The target is a polymerase nucleotidyl transferase domain-containing protein from Nocardioides.

Target sequence: MSKTAAPARKPLSGPTGRRVAACRAELLEVLRRHGVTNPEIFGSAARGDDREGSDVDLLVDFPPGTSIIDIIGIQHELEDLLGVPVDLVPRSGLKERVRSRAAKDLLPL

Starting antibody Fv, numbered sequentially along each chain: VH: EVQLVESGGGLVQPGGSLRLSCAASGYSFKNSNINWVRQAPGKGLEWVGWILTAKGTTTYAADFKRRFTFSLDTSKSTAYLQMNSLRAEDTAVYYCAKKVFDLDKGLIYFEVWGQGTLVTVSS VL: DIQLTQSPSSLSASVGDRVTITCSASQDISKFLNWYQQKPGKAPKVLIYFADRLASGVPSRFSGSGSGTDFTLTISSLQPEDFATYYCQQKYSSPYTFGQGTKVEIK

A model of the two together, with the target as the first chain:
């Protein structure tokens, strides 16, 4: 192996990250009309090391009373917009599964 | 270049079944939502539904969800529309379409549509 | 389902004319509206997305405007190749319905 590591990539510079950047206004409008606030992207798309077909991971605040069915519906709208899988992670649930990974990568949208 | 090609249309009797194909080339198949749209002769456009190629997530217009099923064969880069219990009103040209992002031009995209395949349902 | 009503149903215009087509939605759809052009025997082609964004490769004589319930497609200087039927489509909620179409004829 001739190299130990590639330099860190610019945020949102990979294929999926660039889709998010290109559709930022539309994405924010989908979230706004559902009352979803404070969107931050994390994961490979945020870091710029994503590959074709990589997921979009978003950390968000949902309005009180948002059901899992509501969340799935919003995810489908964003998947239609972006053409890739989308995972909406409630900020309130961050502690259990994703907190340490997400904290390192967060990028406000 | 991105291309979509529909096939499998033809003449079928009422109550019959037909499977349409949407063969994709020129991009990674896992990176898209494939939409199905139909157009009856002399009529306007009607959205049938879509499938996300990475997950197989589907959404159908309500009129179709009992009789029409989307599926994928990722090894062939092909989406399918299975149509069952066909009726005369299902006679149409069926299109598949996808969004293509023009990332070199920033915030803009276009859609690639196939040429369409004609389904005729006639006794 | 969200209904889209286009006006006019058809029109005739001369090369060089400014042409305006409207689309009215049965409810607020924000800016989630696309415009398509379809020539006889061909598949539709997207012209405008998100109400006012020009799709890649579409001439700048096409423009869109509107938000909420009322939307407009404008062709600033009609060309012979613009003879076609134009459709609006809402992308606000499933099913993603189309308007009934507007046929544009060149004199």
């Amino acid at each position: 192996m001739s190299k130990t590591a590639a330099p860190a990539r610019k945020p949102l510079s990979g294929p999926t990250g660039r889709r998010v950047a290109a559709c930022r206004a539309e994405l924010l409008e989908v979230l706004r009309r559902h009352g979803v606030t404070n969107p931050e992207i994390f994961g490979s798309a945020a870091r710029g090391d994503d590959r074709e077909g990589s997921d979009v991971d978003l950390l968000v605040d949902f309005p009180p009373g948002t059901s899992i069915i509501d969340i799935i519906g919003i995810q489908h709208e964003l998947e239609d917009l972006l053409g890739v899988p989308v995972d909406l992670v409630p900020r309130s649930g961050l502690k259990e599964r994703v907190r340490s990974r997400a904290a390192k990568d967060l990028l406000p949208l | 270049e991105v291309q979509l090609v529909e096939s499998g249309g033809g003449l079928v009797q009422p109550g019959g079944s037909l499977r349409l194909s949407c063969a994709a080339s020129g991009y990674s198949f896992k990176n898209s939502n494939i939409n199905w749209v139909r157009q009856a002769p002399g009529k306007g456009l009607e959205w049938v539904g879509w499938i996300l190629t990475a997950k197989g997530t589907t959404t159908y217009a309500a009129d179709f969800k009992r009789r029409f099923t989307f599926s994928l064969d990722t090894s062939k880069s092909t989406a399918y529309l299975q149509m069952n219990s066909l009726r005369a009103e299902d006679t149409a040209v069926y299109y598949c379409a996808k969004k293509v992002f023009d990332l070199d031009k920033g915030l803009i995209y276009f859609e690639v549509w196939g040429q369409g395949t004609l389904v005729t349902v006639s006794s | 389902d969200i209904q889209l009503t286009q006006s006019p149903s058809s029109l005739s215009a001369s090369v060089g004319d400014r042409v305006t087509i409207t689309c009215s939605a049965s409810q607020d759809i924000s800016k989630f509206l696309n415009w398509y052009q379809q020539k006889p025997g061909k598949a539709p082609k997207v012209l405008i997305y998100f109400a006012d964004r020009l799709a890649s490769g579409v001439p700048s004589r096409f423009s869109g405007s509107g938000s909420g319930t009322d939307f407009t497609l404008t062709i600033s200087s009609l060309q012979p190749e613009d003879f076609a039927t134009y459709y609006c489509q809402q992308k606000y909620s499933s099913p993603y319905t189309f308007g009934q179409g507007t046929k544009v004829e060149i004199k």

All structures and binding outcomes here come from computer prediction, and none has been measured in the lab.

## VH 57 and VL 30

Problem: VH T57 rests against target H76, and VL S30 hydrogen-bonds to target E29. What do the swaps VH T57->Y and VL S30->R do to the starting design, our template?

Solution: The predicted effect is strongly negative. Arginine looks like a natural partner for glutamate, but this mutant has no reliable pose to explain the result.

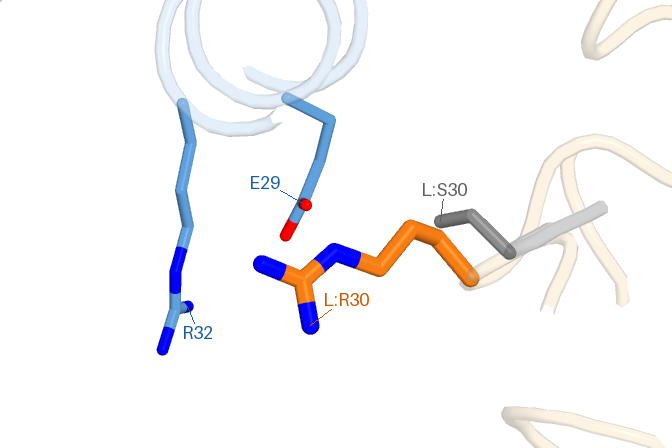
VL S30->R beside target E29 and R32, with the old side chain gray, the new one orange and target residues blue. The close-ups each come from a single predicted structure, whose polar contacts are dashed; the description keeps to bonds found in a majority of the models.

## VH 57 and 101

Problem: VH F101 packs against target R19, C23 and L82. How does VH F101->L fare alongside VH T57->L, next to target H76?

Solution: The predicted effect is negative. VH L57 still meets H76, but VH L101 only grazes its patch, and VL K91 loses a salt bridge to target D80. Leucine may be too small to replace the ring.

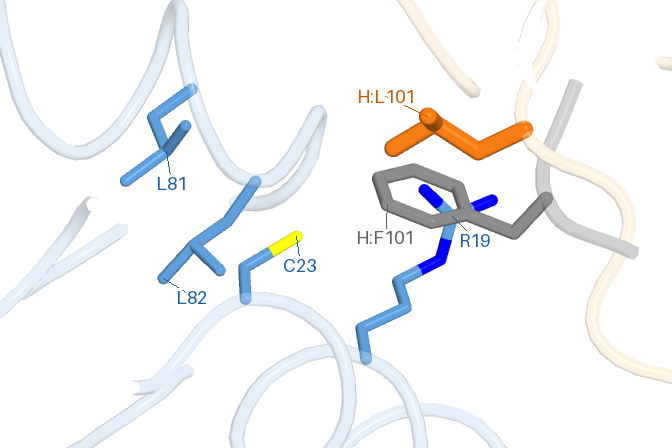
VH F101->L with target R19, C23, L81 and L82.

## VH 31 and 101

Problem: VH N31 hydrogen-bonds to target E52 and, through its backbone, R19. What about VH N31->R, with VH F101->Y on the R19, C23 and L82 patch?

Solution: Together they have a negative predicted effect. VH R31 forms a salt bridge with E52 but drops the R19 bond. VH Y101 trades L82 packing for a hydrogen bond to target L81's backbone. The new polar contacts apparently fail to repay the losses.

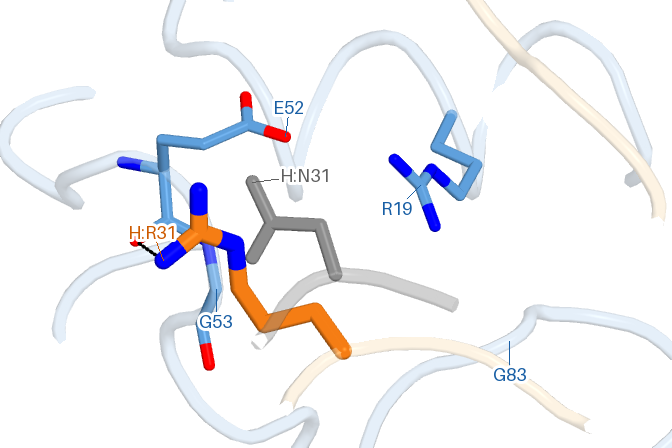
VH N31->R with target R19, E52, G53 and G83.

## VH 54 and 99

Problem: VH A54 touches target P85, and VH K99 hydrogen-bonds to target L81's backbone. What follows from VH A54->Y and VH K99->I?

Solution: A large negative effect is predicted, and the mutant cannot be placed with confidence. Isoleucine cannot supply lysine's hydrogen bond, which may contribute.

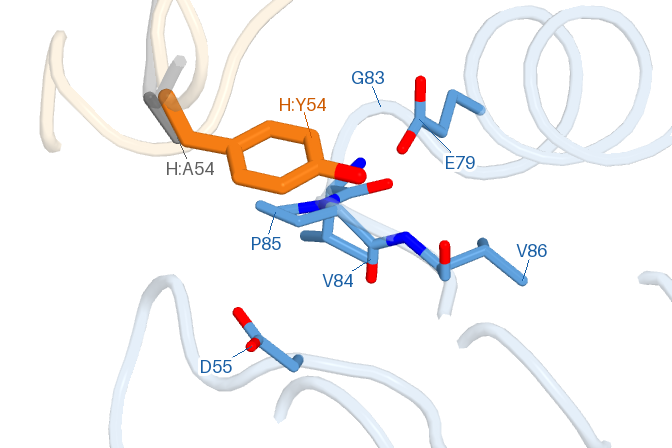
VH A54->Y, laid onto the template's pose, near target E79, G83, V84 and P85.

## VL 30 and 92

Problem: VL S30 bonds to target E29, while VL Y92 packs against and hydrogen-bonds to target R33. How do VL S30->K and VL Y92->Q compare?

Solution: The predicted effect is sharply negative, with no trustworthy pose. Both mutants with a long cation at VL 30 fare badly, perhaps because target R32 and R33 are nearby, though each carries another swap.

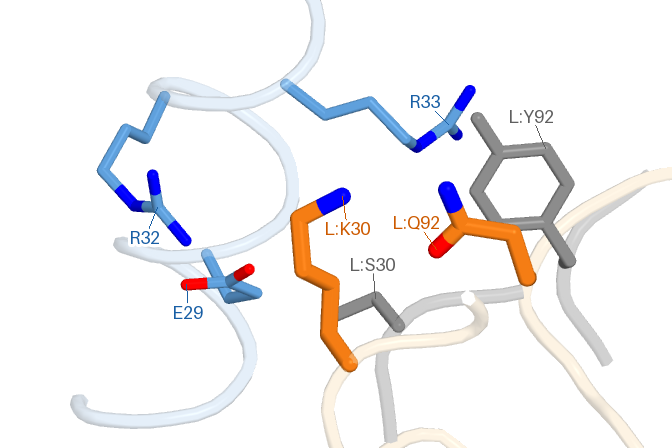
VL Y92->Q and S30->K with target E29, R32 and R33.

## VH 31 and 54

Problem: VH N31 bonds to target R19 and E52, and VH A54 lies against target P85. What if VH N31->K joins VH A54->Y?

Solution: The effect is predicted to be negative. VH K31 merely packs against target G53. VH Y54 keeps P85, but neighboring VH L52 and K55 lose some packing. Lost hydrogen bonds and crowding are both plausible causes.

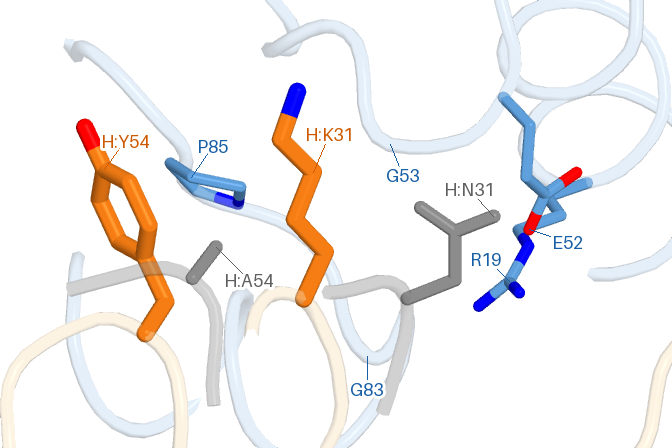
VH N31->K and A54->Y with target R19, E52, G53 and P85.

## VH 52 and VL 92

Problem: VH L52 nestles among target E79, G83, V84 and P85, and VL Y92 holds target R33. What comes of VH L52->V with VL Y92->D?

Solution: The prediction is a negative effect. VL D92 makes a salt bridge with R33, but VH V52 only brushes E79. The shorter side chain probably leaves that hollow unfilled.

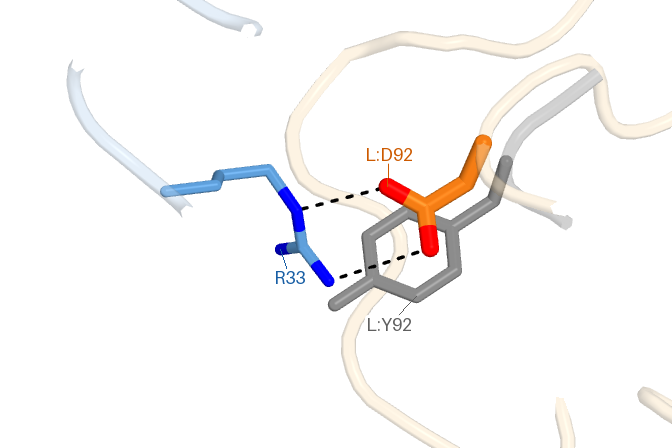
VL Y92->D with target R33.

## VH 33 and VL 49

Problem: VH N33 hydrogen-bonds to target D80's side chain and backbone, while framework residue VL Y49 skims target E26. What do VH N33->V and VL Y49->D bring?

Solution: The predicted effect is positive, and this mutant becomes the template. VH V33 packs against D80, VL D49 has no consistent partner, and VL K91's salt bridge to D80 disappears. These contacts do not explain the gain.

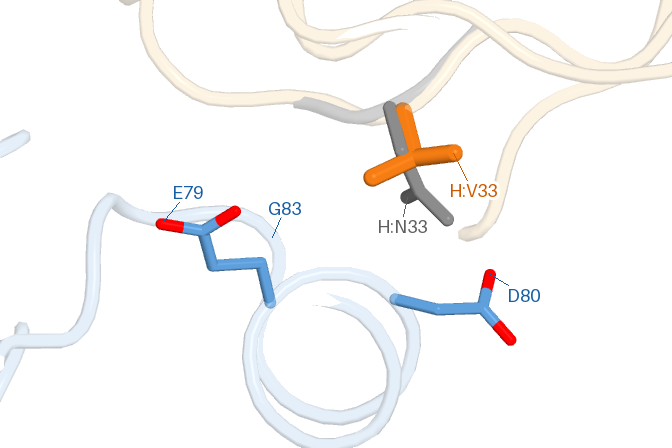
VH N33->V with target E79, D80 and G83.

## VH 57 and 99

Problem: VH T57 sits against target H76, and VH K99 bonds to target L81's backbone. How does the antibody take VH T57->I and VH K99->L?

Solution: The predicted effect is strongly negative. The antibody docks differently, with VH I57 at target R33 and VH L99 at target A22. Both mutants lacking VH K99 suffer heavily, suggesting that it helps fix the pose.

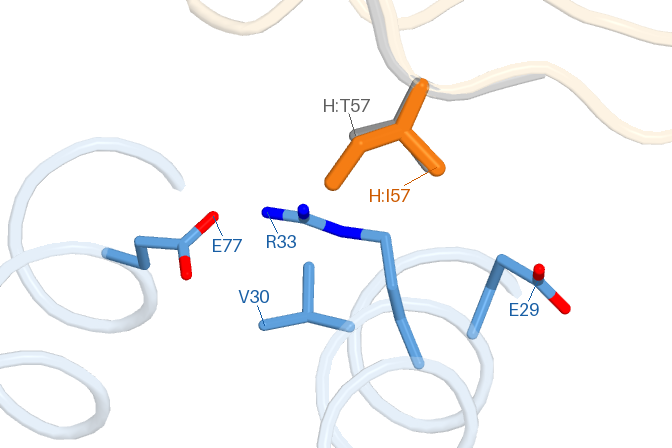
VH T57->I, with the old binder laid onto the new pose, near target E29, V30, R33 and E77.

## VL 32 and 92

Problem: VL F32 covers target E26, E29 and V30, and VL Y92 engages target R33. What happens with VL F32->D and VL Y92->R?

Solution: The negative predicted effect is large, and no convincing pose emerges. Repulsion is a reasonable guess, since aspartate would face glutamates and arginine would face arginine.

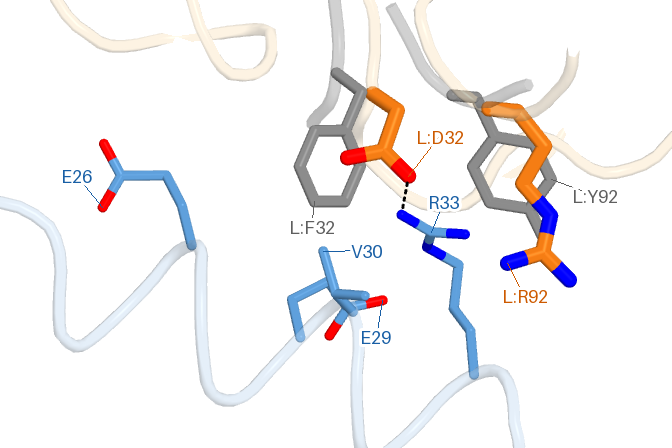
VL Y92->R and F32->D with target E26, E29, V30 and R33.

## VL 92 and 94

Problem: VL Y92 packs and bonds with target R33, whereas VL S94 has no regular partner. What do VL Y92->P and VL S94->Y do?

Solution: Their predicted effect is positive, and both enter the template. VL P92 packs against target E77, and VL Y94 lies along target H76 and E77, bonding to H76's backbone. New hydrogen bonds join VH N31, N35 and T59 to target G53, D80 and H76, respectively. This broader grip may outweigh losing the R33 contacts and VH K55's salt bridge to target E79.

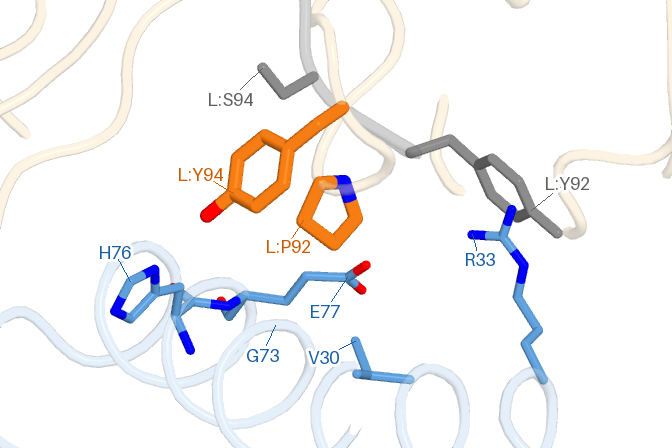
VL Y92->P and S94->Y with target R33, H76 and E77.

## VH 57 and 103

Problem: VH T57 touches target H76, while VH L103 contacts target P15 and R18. Do VH T57->S and VH L103->I matter?

Solution: The predicted effect is about neutral, so the template stays. VH S57 makes only faint contact, and VH I103 packs against target R18 and A22. VH K55 regains its salt bridge as VH N35 loses its hydrogen bond, so the changes may cancel.

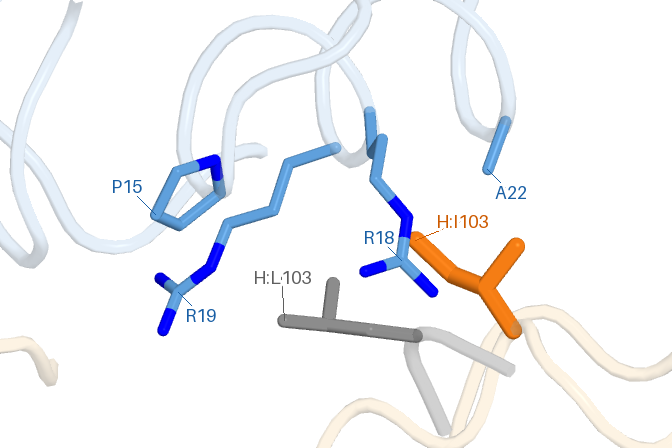
VH L103->I with target P15, R18, R19 and A22.

## VL 53 and 91

Problem: VL R53 forms a salt bridge with target E26, and VL K91 lightly touches target D80. What if VL R53->M and VL K91->N remove both charges?

Solution: A strongly negative effect is predicted. The pose changes, taking VL M53 to target S13 and R18, and VL N91 near target R24 and A25. The positive charges probably help orient the antibody on this acidic surface.

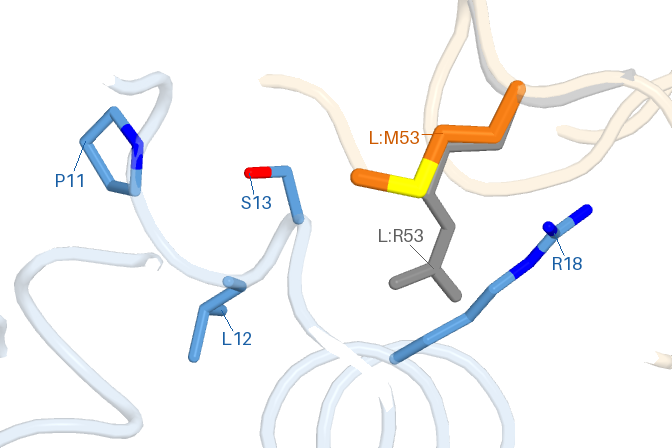
VL R53->M, with the old binder laid onto the new pose, near target P11, L12, S13 and R18.

## VH 32 and VL 94

Problem: VH S32 shares a backbone hydrogen bond with target G83, and VL Y94 bonds to target H76's backbone. How do VH S32->P and VL Y94->F fare?

Solution: The predicted effect is negative. VH P32 loses contact, VL F94 just grazes target E77, and VH N31 lets go of target R19 and E52. Proline lacks a backbone NH and may also distort its loop.

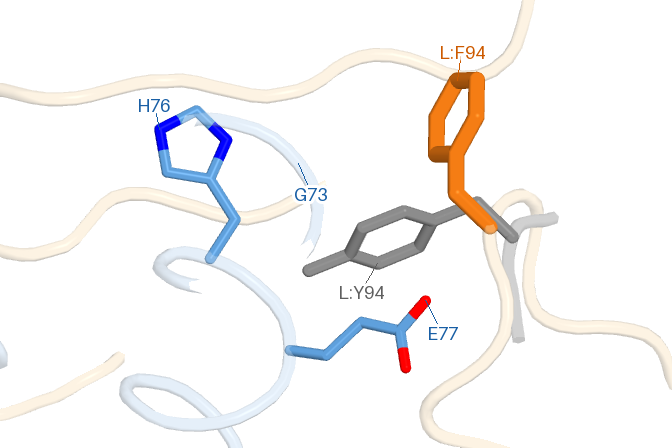
VL Y94->F with target G73, H76 and E77.

## VH 107 and VL 94

Problem: VH L107 packs against target A22, and VL Y94 against target H76 and E77. What results from VH L107->G with the reversal VL Y94->S?

Solution: The predicted effect is positive, making this the template. Neither new residue holds a lasting contact, though VH L103 gains packing against target R19. Glycine may let the loop settle differently, but the contacts leave the gain largely unexplained. VL Y94 is evidently dispensable here.

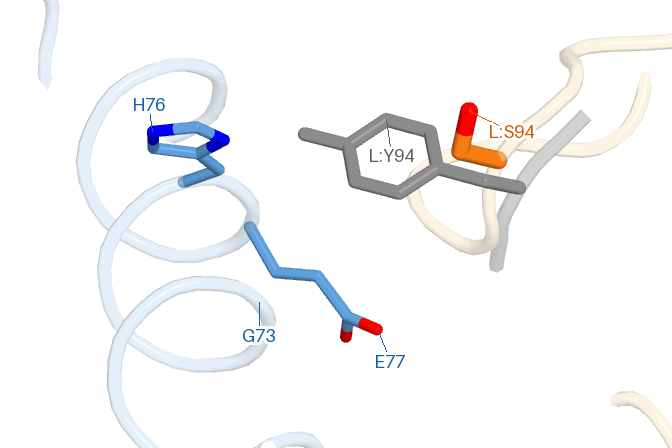
VL Y94->S with target G73, H76 and E77.

## VL 49 and 92

Problem: VL D49 sits near the like-charged target E26, and VL P92 meets target E77. What do VL D49->Y and VL P92->F change?

Solution: Their joint predicted effect is negative. VL Y49 skims E26 and VL F92 engages target R33, while hydrogen bonds from VH T59 to target H76 and VL Y96 to target D80 vanish. Proline may better support those neighboring contacts.

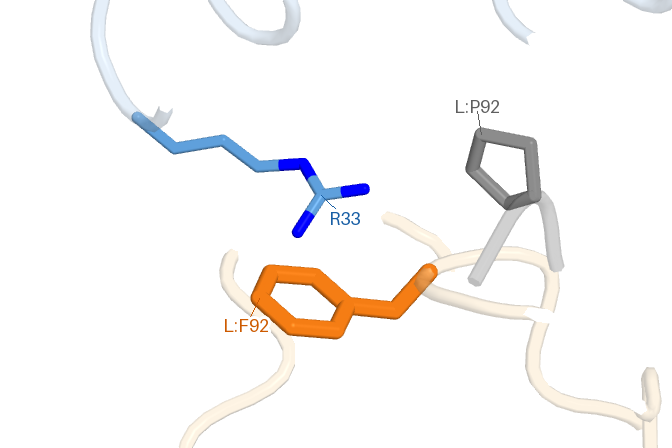
VL P92->F, with the old binder laid onto the new pose, beside target R33.

## VH 50 and 101

Problem: VH W50 lies over target H76 and D80, and VH F101 over target R19 and L82. What about VH W50->T with VH F101->W?

Solution: The effect is predicted to be negative. VH W101 keeps both partners, but VH T50 scarcely reaches D80, and contacts along target G83 to P85 are lost. The missing bulk at VH 50 is a likely contributor.

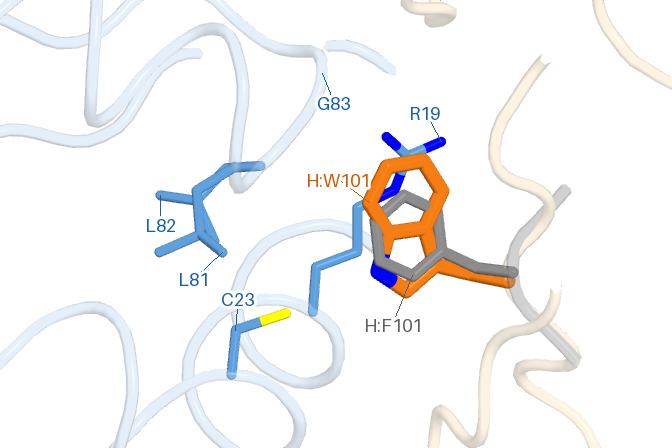
VH F101->W with target R19, C23, L81 and L82.

## VH 33 and VL 96

Problem: VH V33 brushes target E79, D80 and G83, while VL Y96 hydrogen-bonds to D80. Where do VH V33->I and VL Y96->L lead?

Solution: The predicted effect is roughly neutral, and the template is kept. VH I33 packs against E79 and D80, perhaps offsetting VL L96's lost hydrogen bond.

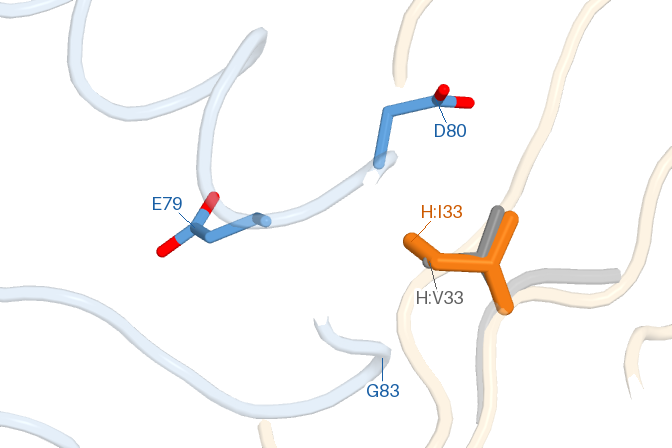
VH V33->I with target E79, D80 and G83.

## What this target wants

The best design carries VH N33->V, VH L107->G, VL Y49->D and VL Y92->P. It is predicted to bind far better than the start, with a confidently modelled interface.

Final sequence: VH: EVQLVESGGGLVQPGGSLRLSCAASGYSFKNSVINWVRQAPGKGLEWVGWILTAKGTTTYAADFKRRFTFSLDTSKSTAYLQMNSLRAEDTAVYYCAKKVFDLDKGGIYFEVWGQGTLVTVSS VL: DIQLTQSPSSLSASVGDRVTITCSASQDISKFLNWYQQKPGKAPKVLIDFADRLASGVPSRFSGSGSGTDFTLTISSLQPEDFATYYCQQKPSSPYTFGQGTKVEIK

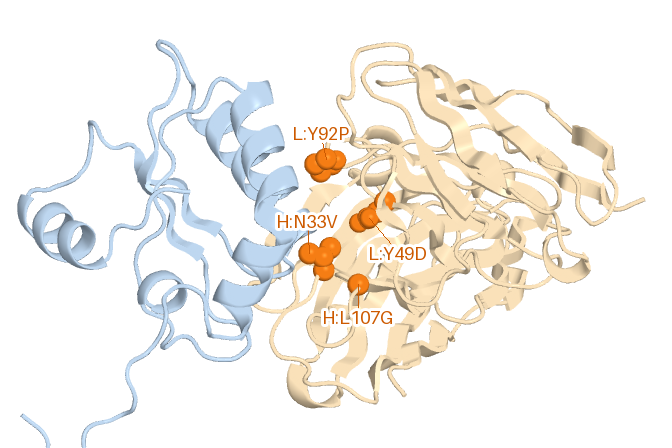
The final complex, with the target pale blue, the binder pale orange and side chains that differ from the start as orange spheres.

Every swap was tested with a partner, so lessons about single positions are inferences. The predictions favor substantial hydrophobic side chains against the target's helices and adjoining loop: VH W50 on H76 and D80, VH L52 on E79, V84 and P85, VH F101 on R19 and L82, and VL F32 around E29 and V30.

They also favor specific polar anchors: VL R53 with target E26, VL K91 with target D80, VH K99 with target L81's backbone, and VH S32 with target G83's backbone. Compact residues suit VH 33, VH 107 and VL 92, while VH 103 tolerates leucine or isoleucine.

The predictions argue against shrinking the main packing residues, removing the positive anchors, putting tyrosine at VH 54, or adding long cations at VH 31 or VL 30 merely because a target glutamate is nearby.